# Substitutions in a nanobody against an FHA domain-containing protein

The target was an FHA domain-containing protein from Geodermatophilaceae, possibly just one domain of it: MDQLTGVLVRGRRPPLGLVVLDTGSTFVLDDDYLLGRDPENDPEVREGRLRPLRLDDNSGTMSRAHLEIRLQGWDVAVVDRGSANGTYVAAPGQQGWSAVVPQQPFVLGAGTQVGIGRRTFTFESPHGRL

The starting nanobody, numbered sequentially rather than by an antibody scheme, was: QVQLVESGGGVVQAGGSLRLSCAASGSIGRILTMAWYRQAPGNVRRLVAAINAAYGYPNYEDSVRGRFTISRDNAENTVSLQMNSLKPEDTAIYYCNVLLLRGSTFELGDSWGQGTQVTVSS

All structures and effects of sequence changes were inferred from computer predictions, not measured.

## CDR2 and the target's Tyr88 and Asn85

The first trial put glutamine in place of the binder's Asn52 and leucine in place of its Phe106. Asn52 had hydrogen-bonded to the target's Tyr88, while Phe106 lay against the target's Tyr88, Trp97, Gly115 and Thr120. The prediction flagged a possible affinity loss, so the starting design stayed. No reliable pose emerged, and either substitution could have been responsible.

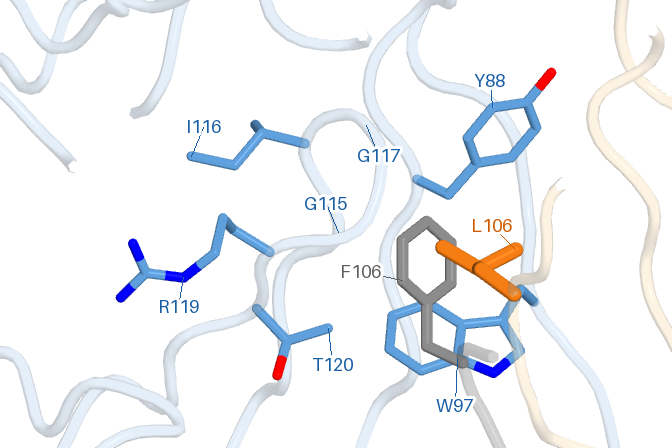
Leucine (orange) in place of Phe106 (gray), with target residues in blue, including Tyr88, Trp97, Gly115 and Thr120. In every panel, a dashed line is a polar contact in that particular model; some don't hold up in repeat predictions, and the text doesn't count them.

Next came isoleucine in place of Thr33, in CDR1, and arginine in place of Tyr57, in CDR2. Thr33 had hydrogen-bonded to the target's Asn85, and Tyr57 had touched the target's Gly82 and hydrogen-bonded to its Gln103. Carrying both, the nanobody was predicted to bind more weakly than the starting design. Its placement was uncertain. Losing threonine's hydroxyl or tyrosine's ring may have mattered.

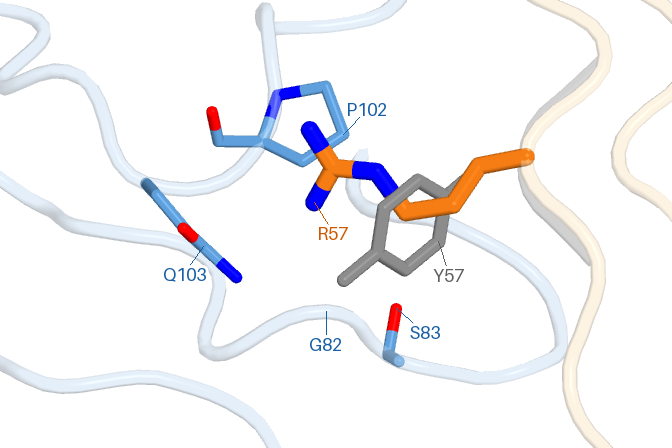
Arginine in place of Tyr57, overlaid on the earlier pose near the target's Gly82, Pro102 and Gln103.

Asparagine in place of Tyr55 removed a CDR2 ring that lay along the target's Ala99, Val100, Val101 and Pro102 and hydrogen-bonded to the Ala99 backbone. Binding dropped, according to the model. The new contacts were unclear, but a small amide probably could not cover that nonpolar stretch.

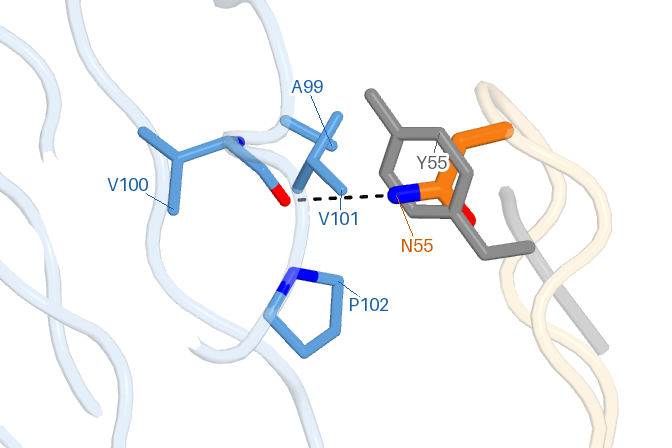
Asparagine in place of Tyr55, beside the target's Ala99 through Pro102.

Phenylalanine in place of Asn52 swapped the amide that bonded to the target's Tyr88 for a ring. This variant gave a predicted loss of affinity. It had no dependable pose, though the site may be too tight or too polar for phenylalanine.

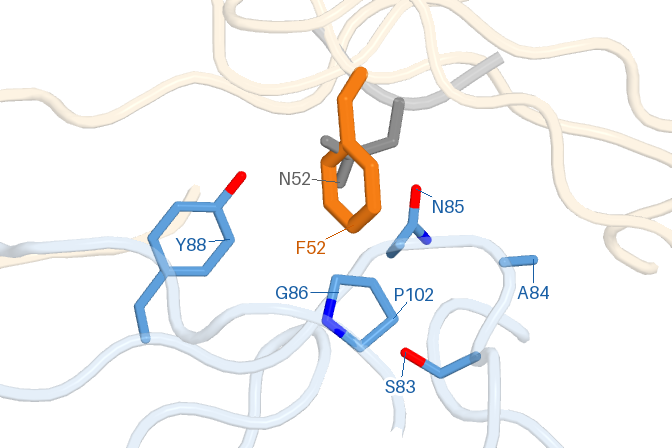
Phenylalanine in place of Asn52, near the target's Ser83 through Gly86 and Tyr88.

## CDR3 and the CDR2 tyrosines

Isoleucine in place of Leu108 altered a CDR3 residue that rested on the target's Gly117 and Arg118, with its backbone hydrogen-bonded to that arginine. After this substitution, the binder was expected to lose affinity. The complex was not modelled with confidence; branching closer to the backbone may have disturbed the local fit.

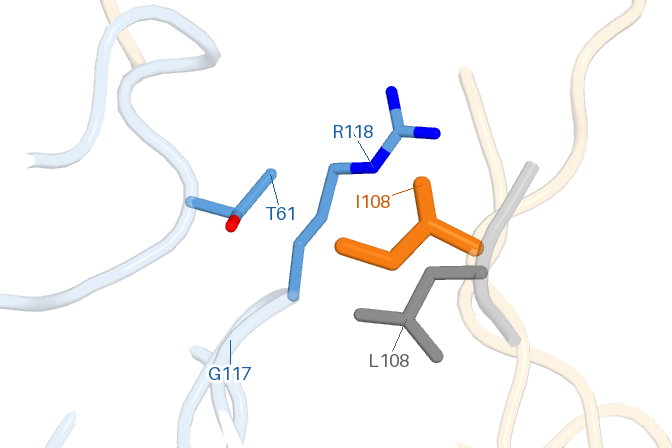
Isoleucine in place of Leu108, with the target's Thr61, Gly117 and Arg118.

Aspartate in place of Arg102 reversed the charge of a CDR3 residue that had no consistent contact with the target. The variant showed reduced predicted binding. It produced no trustworthy pose, and the contacts did not explain the loss.

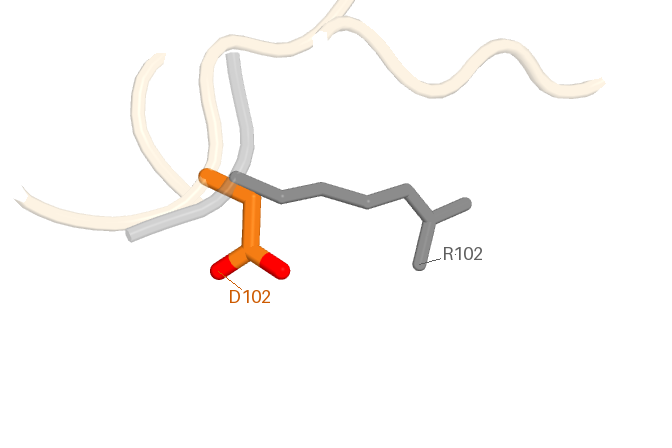
Aspartate in place of Arg102, with no target residue close enough to be drawn.

Another trial combined aspartate in place of Asn52 with phenylalanine in place of Tyr57. The old side chains had hydrogen-bonded to the target's Tyr88 and Gln103, respectively. The model flagged a possible loss of affinity and left the pose unresolved. The added charge and the missing hydroxyl were both plausible causes.

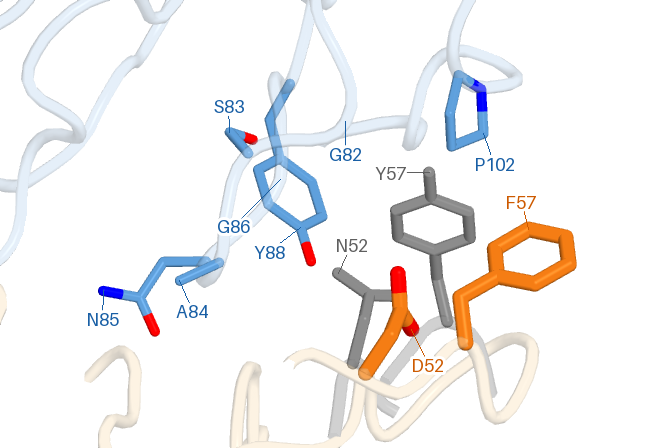
Aspartate in place of Asn52 and phenylalanine in place of Tyr57, overlaid on the earlier pose near the target's Gly82 through Gly86 and Tyr88.

Aspartate in place of Tyr55 again changed the residue covering the target's Ala99 through Pro102. With it, the nanobody was probably a weaker binder by prediction, and the starting sequence remained the best design so far. No clear pose was found, but a short, charged side chain seemed a poor partner for valine and proline.

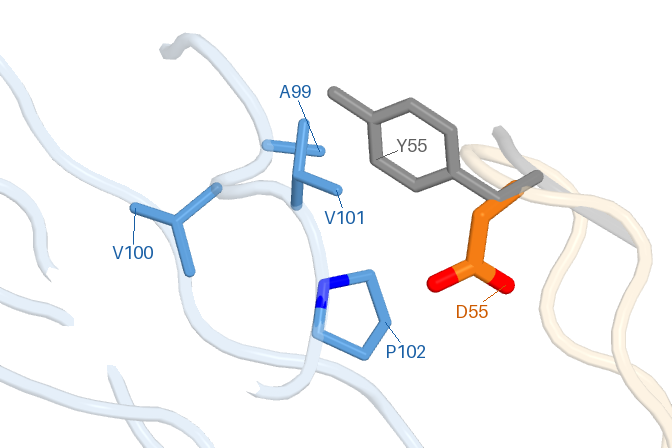
Aspartate in place of Tyr55, overlaid on the earlier pose beside the target's Ala99 through Pro102.

Leucine in place of Arg102 returned to the CDR3 position that lacked a steady partner on the target. Modelled binding rose sharply, and this became the best design so far. Leu102 made no lasting contact either, and the binder's Leu108 even lost its contact with the target's Gly117, so the contacts did not explain the gain. Since aspartate had fared worse, removing the positive charge was apparently not enough. An uncharged, nonpolar residue may have favored a useful loop shape.

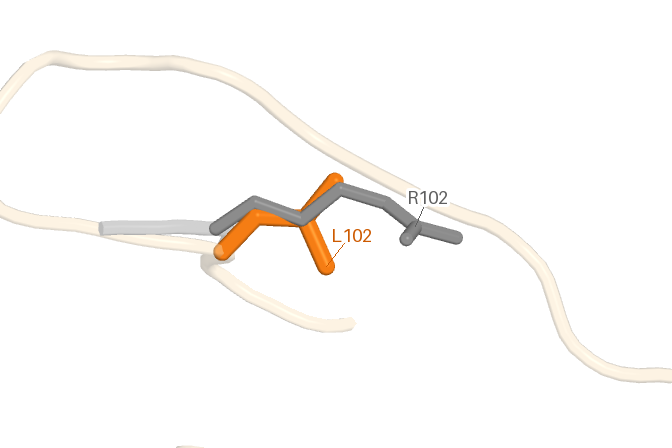
Leucine in place of Arg102, with no target residue near enough to show.

With Leu102 carried forward, arginine in place of Tyr55 exchanged the ring on the target's Ala99 through Pro102 for a long, charged chain. The result was a large predicted loss of affinity, without a credible pose. Asparagine, aspartate and arginine had now all done worse, suggesting that this stretch preferred tyrosine's broad aromatic face.

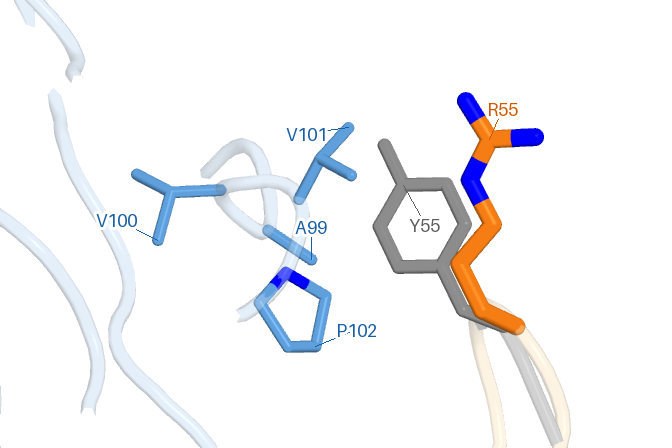
Arginine in place of Tyr55, overlaid on the earlier pose along the target's Ala99 through Pro102.

Tyrosine in place of Leu101 came together with isoleucine in place of Thr105. In CDR3, Leu101 had leaned on the target's Trp97, which Thr105 only grazed. After both substitutions, the expected affinity fell far below that of the best design so far. The geometry was uncertain. Crowding around the tryptophan was one possibility, but neither substitution was tested alone.

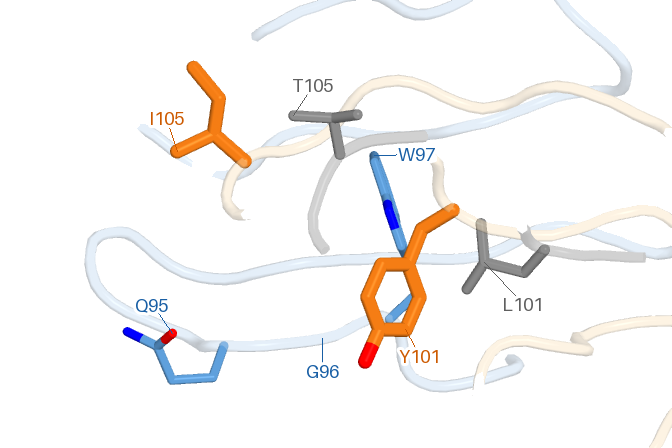
Tyrosine in place of Leu101 and isoleucine in place of Thr105, near the target's Gln95, Gly96 and Trp97.

## The target's Ser83 and Arg118 loops

Glutamine in place of Asn52, the hydrogen-bond partner of the target's Tyr88, was then tried as a single substitution. The variant showed improved predicted binding and became the best design so far. Gln52 gave up the Tyr88 bond, hydrogen-bonded to the backbone of the target's Ser83 and settled against its Asn85 and Gly86. The extra methylene probably let the amide reach that loop. This also cast suspicion on leucine at binder position 106 in the first trial, although that variant had lacked Leu102.

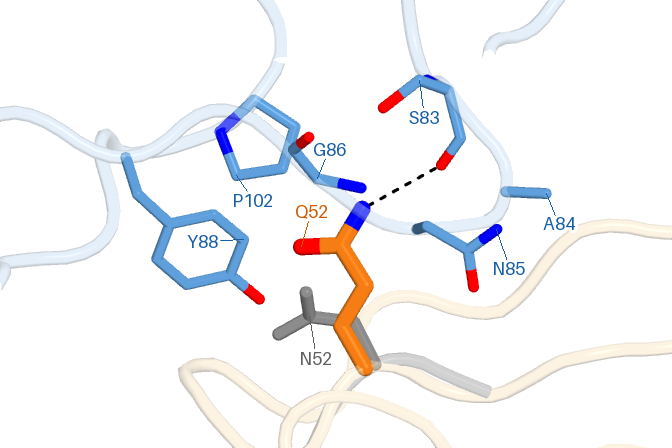
Glutamine in place of Asn52, with the target's Ser83, Asn85, Gly86 and Tyr88.

On the design carrying Gln52 and Leu102, glutamate in place of Gly109 changed a CDR3 residue that only brushed the target's Arg118. The prediction flagged it as possibly neutral for affinity, and it was not kept. Glu109 also made only glancing contact with Arg118, so a nearby opposite charge apparently did not yield a useful salt bridge.

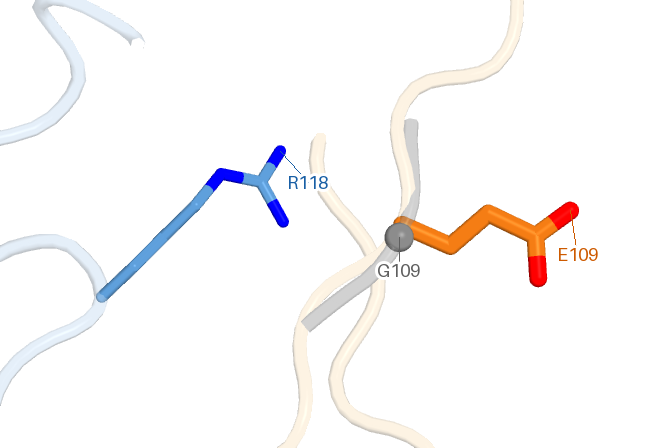
Glutamate in place of Gly109, beside the target's Arg118.

Aspartate in place of Phe106 was paired with tyrosine in place of Leu108. Phe106 had occupied the target's patch around Tyr88 and Trp97, and Leu108 had lain against the target's Arg118. Carrying the pair, the nanobody was predicted to be a far weaker binder than the best design so far. It could not be placed reliably. A charge against aromatic rings, extra bulk beside the arginine, or both could have been to blame.

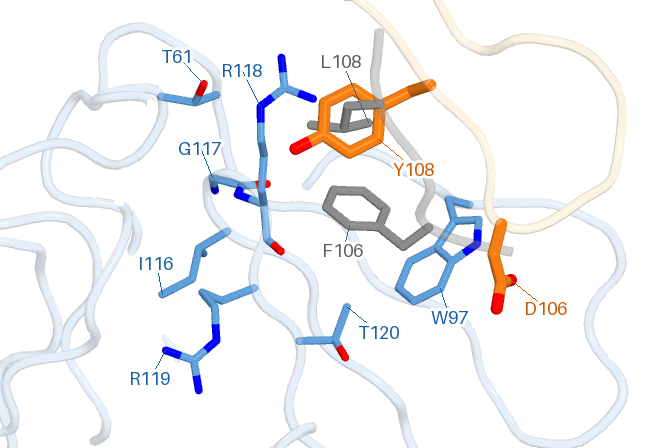
Aspartate in place of Phe106 and tyrosine in place of Leu108, overlaid on the earlier pose near the target's Trp97, Arg118 and Thr120.

## Around the target's Trp97 and Gly82

The next trial put isoleucine in place of Arg30 and glutamine in place of Tyr57. Arg30, in CDR1, had hydrogen-bonded to the backbone of the target's Trp97. Tyr57 by then touched the target's Gly82 and Pro102 and bonded to its Gln103. Binding dropped steeply in the model. Ile30 had no steady partner, Gln57 scarcely reached Pro102 and Gln103, and the binder's Leu99 lost contact with the target's Thr61. The lost hydrogen bonds and packing probably contributed, though each substitution's share was unknown.

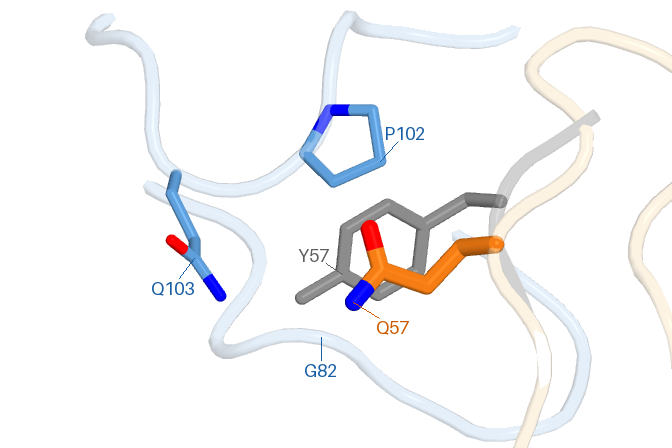
Glutamine in place of Tyr57, with the target's Gly82, Pro102 and Gln103.

Glutamine in place of Phe106 changed only the ring that met the target's Tyr88, Trp97, Gly115 and Thr120. This variant gave a large predicted affinity loss. Although no convincing pose emerged, the loss could be assigned to this position, where a flexible, polar side chain probably could not reproduce the aromatic packing.

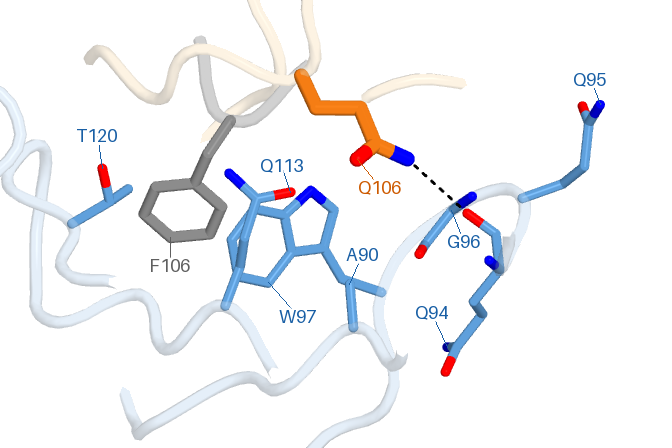
Glutamine in place of Phe106, near the target's Trp97, Gln113 and Thr120.

Arginine in place of Leu32, in CDR1, accompanied methionine in place of Phe106. Both old residues had touched the target's Tyr88, with Phe106 also covering the adjoining patch. After these substitutions, the binder was expected to lose a great deal of affinity. Its pose was in doubt. Methionine kept the nonpolar character but lacked a flat ring, while arginine added charge at a packing contact, and either might have hurt.

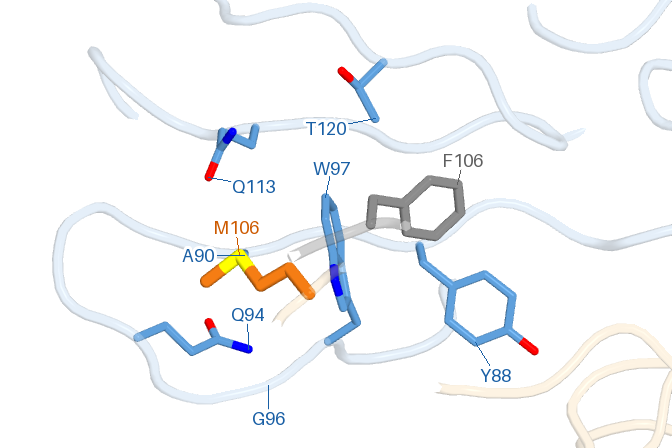
Methionine in place of Phe106, near the target's Tyr88, Trp97 and Thr120.

Valine in place of Ala53 and phenylalanine in place of Asn59 changed CDR2. Ala53 had made no regular target contact, while Asn59 touched the target's Ala84 and hydrogen-bonded to the backbone of its Gly82. The variant showed improved computed binding, and both substitutions were kept. Val53 still had no steady partner, and Phe59 rested on Ala84 without the hydrogen bond. The ring may have covered the alanine better, or valine may have steadied the loop; the trial did not separate them.

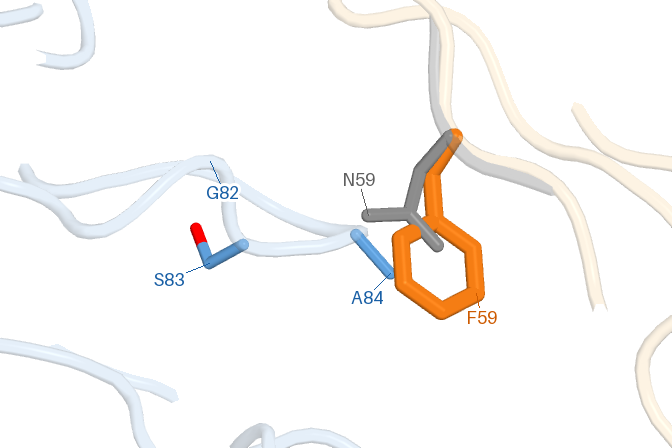
Phenylalanine in place of Asn59, with the target's Gly82, Ser83 and Ala84.

## The interface as a whole

The best design overall carried Gln52, Val53, Phe59 and Leu102. Its interface was modelled with confidence, and its predicted binding was far better than that of the starting design.

Its sequence was: QVQLVESGGGVVQAGGSLRLSCAASGSIGRILTMAWYRQAPGNVRRLVAAIQVAYGYPFYEDSVRGRFTISRDNAENTVSLQMNSLKPEDTAIYYCNVLLLLGSTFELGDSWGQGTQVTVSS

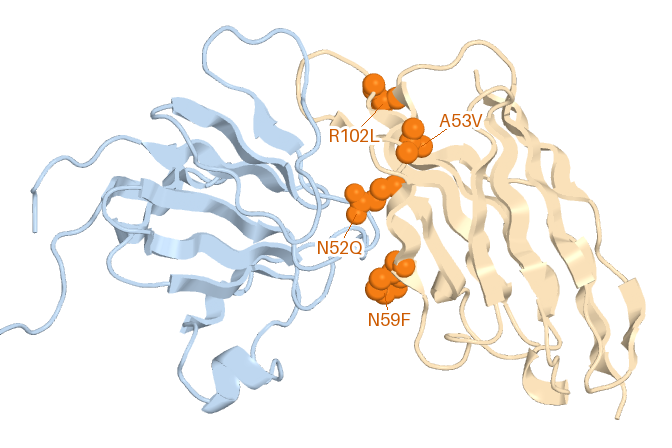
The whole final complex, with the target pale blue, the binder pale orange and the side chains that differ from the start as orange spheres.

The predictions favored aromatic side chains at two binder positions: Phe106 on the target's Tyr88 and Trp97 patch, and Tyr55 along its Ala99 through Pro102. At the target's Ser83 through Gly86 loop, they preferred glutamine's longer neutral amide at binder position 52, and they favored the nonpolar Val53 and Phe59 as a pair. Leucine was the best residue tried at binder position 102, despite having no steady target contact.

The favored design also retained nonpolar packing from its Leu32, Leu99, Leu101 and Leu108, hydrogen bonds from its Arg30, Thr33, Tyr57 and Ser104 backbone, and a salt bridge from its Asp110 to the target's Arg118. Of these binder residues, only Leu108 was tested alone.

The predictions argued against small polar or charged residues at binder position 55, giving up the ring at 106, a bulky ring at 52, aspartate at 102 and isoleucine at 108. An extra negative charge at binder position 109 brought no predicted benefit.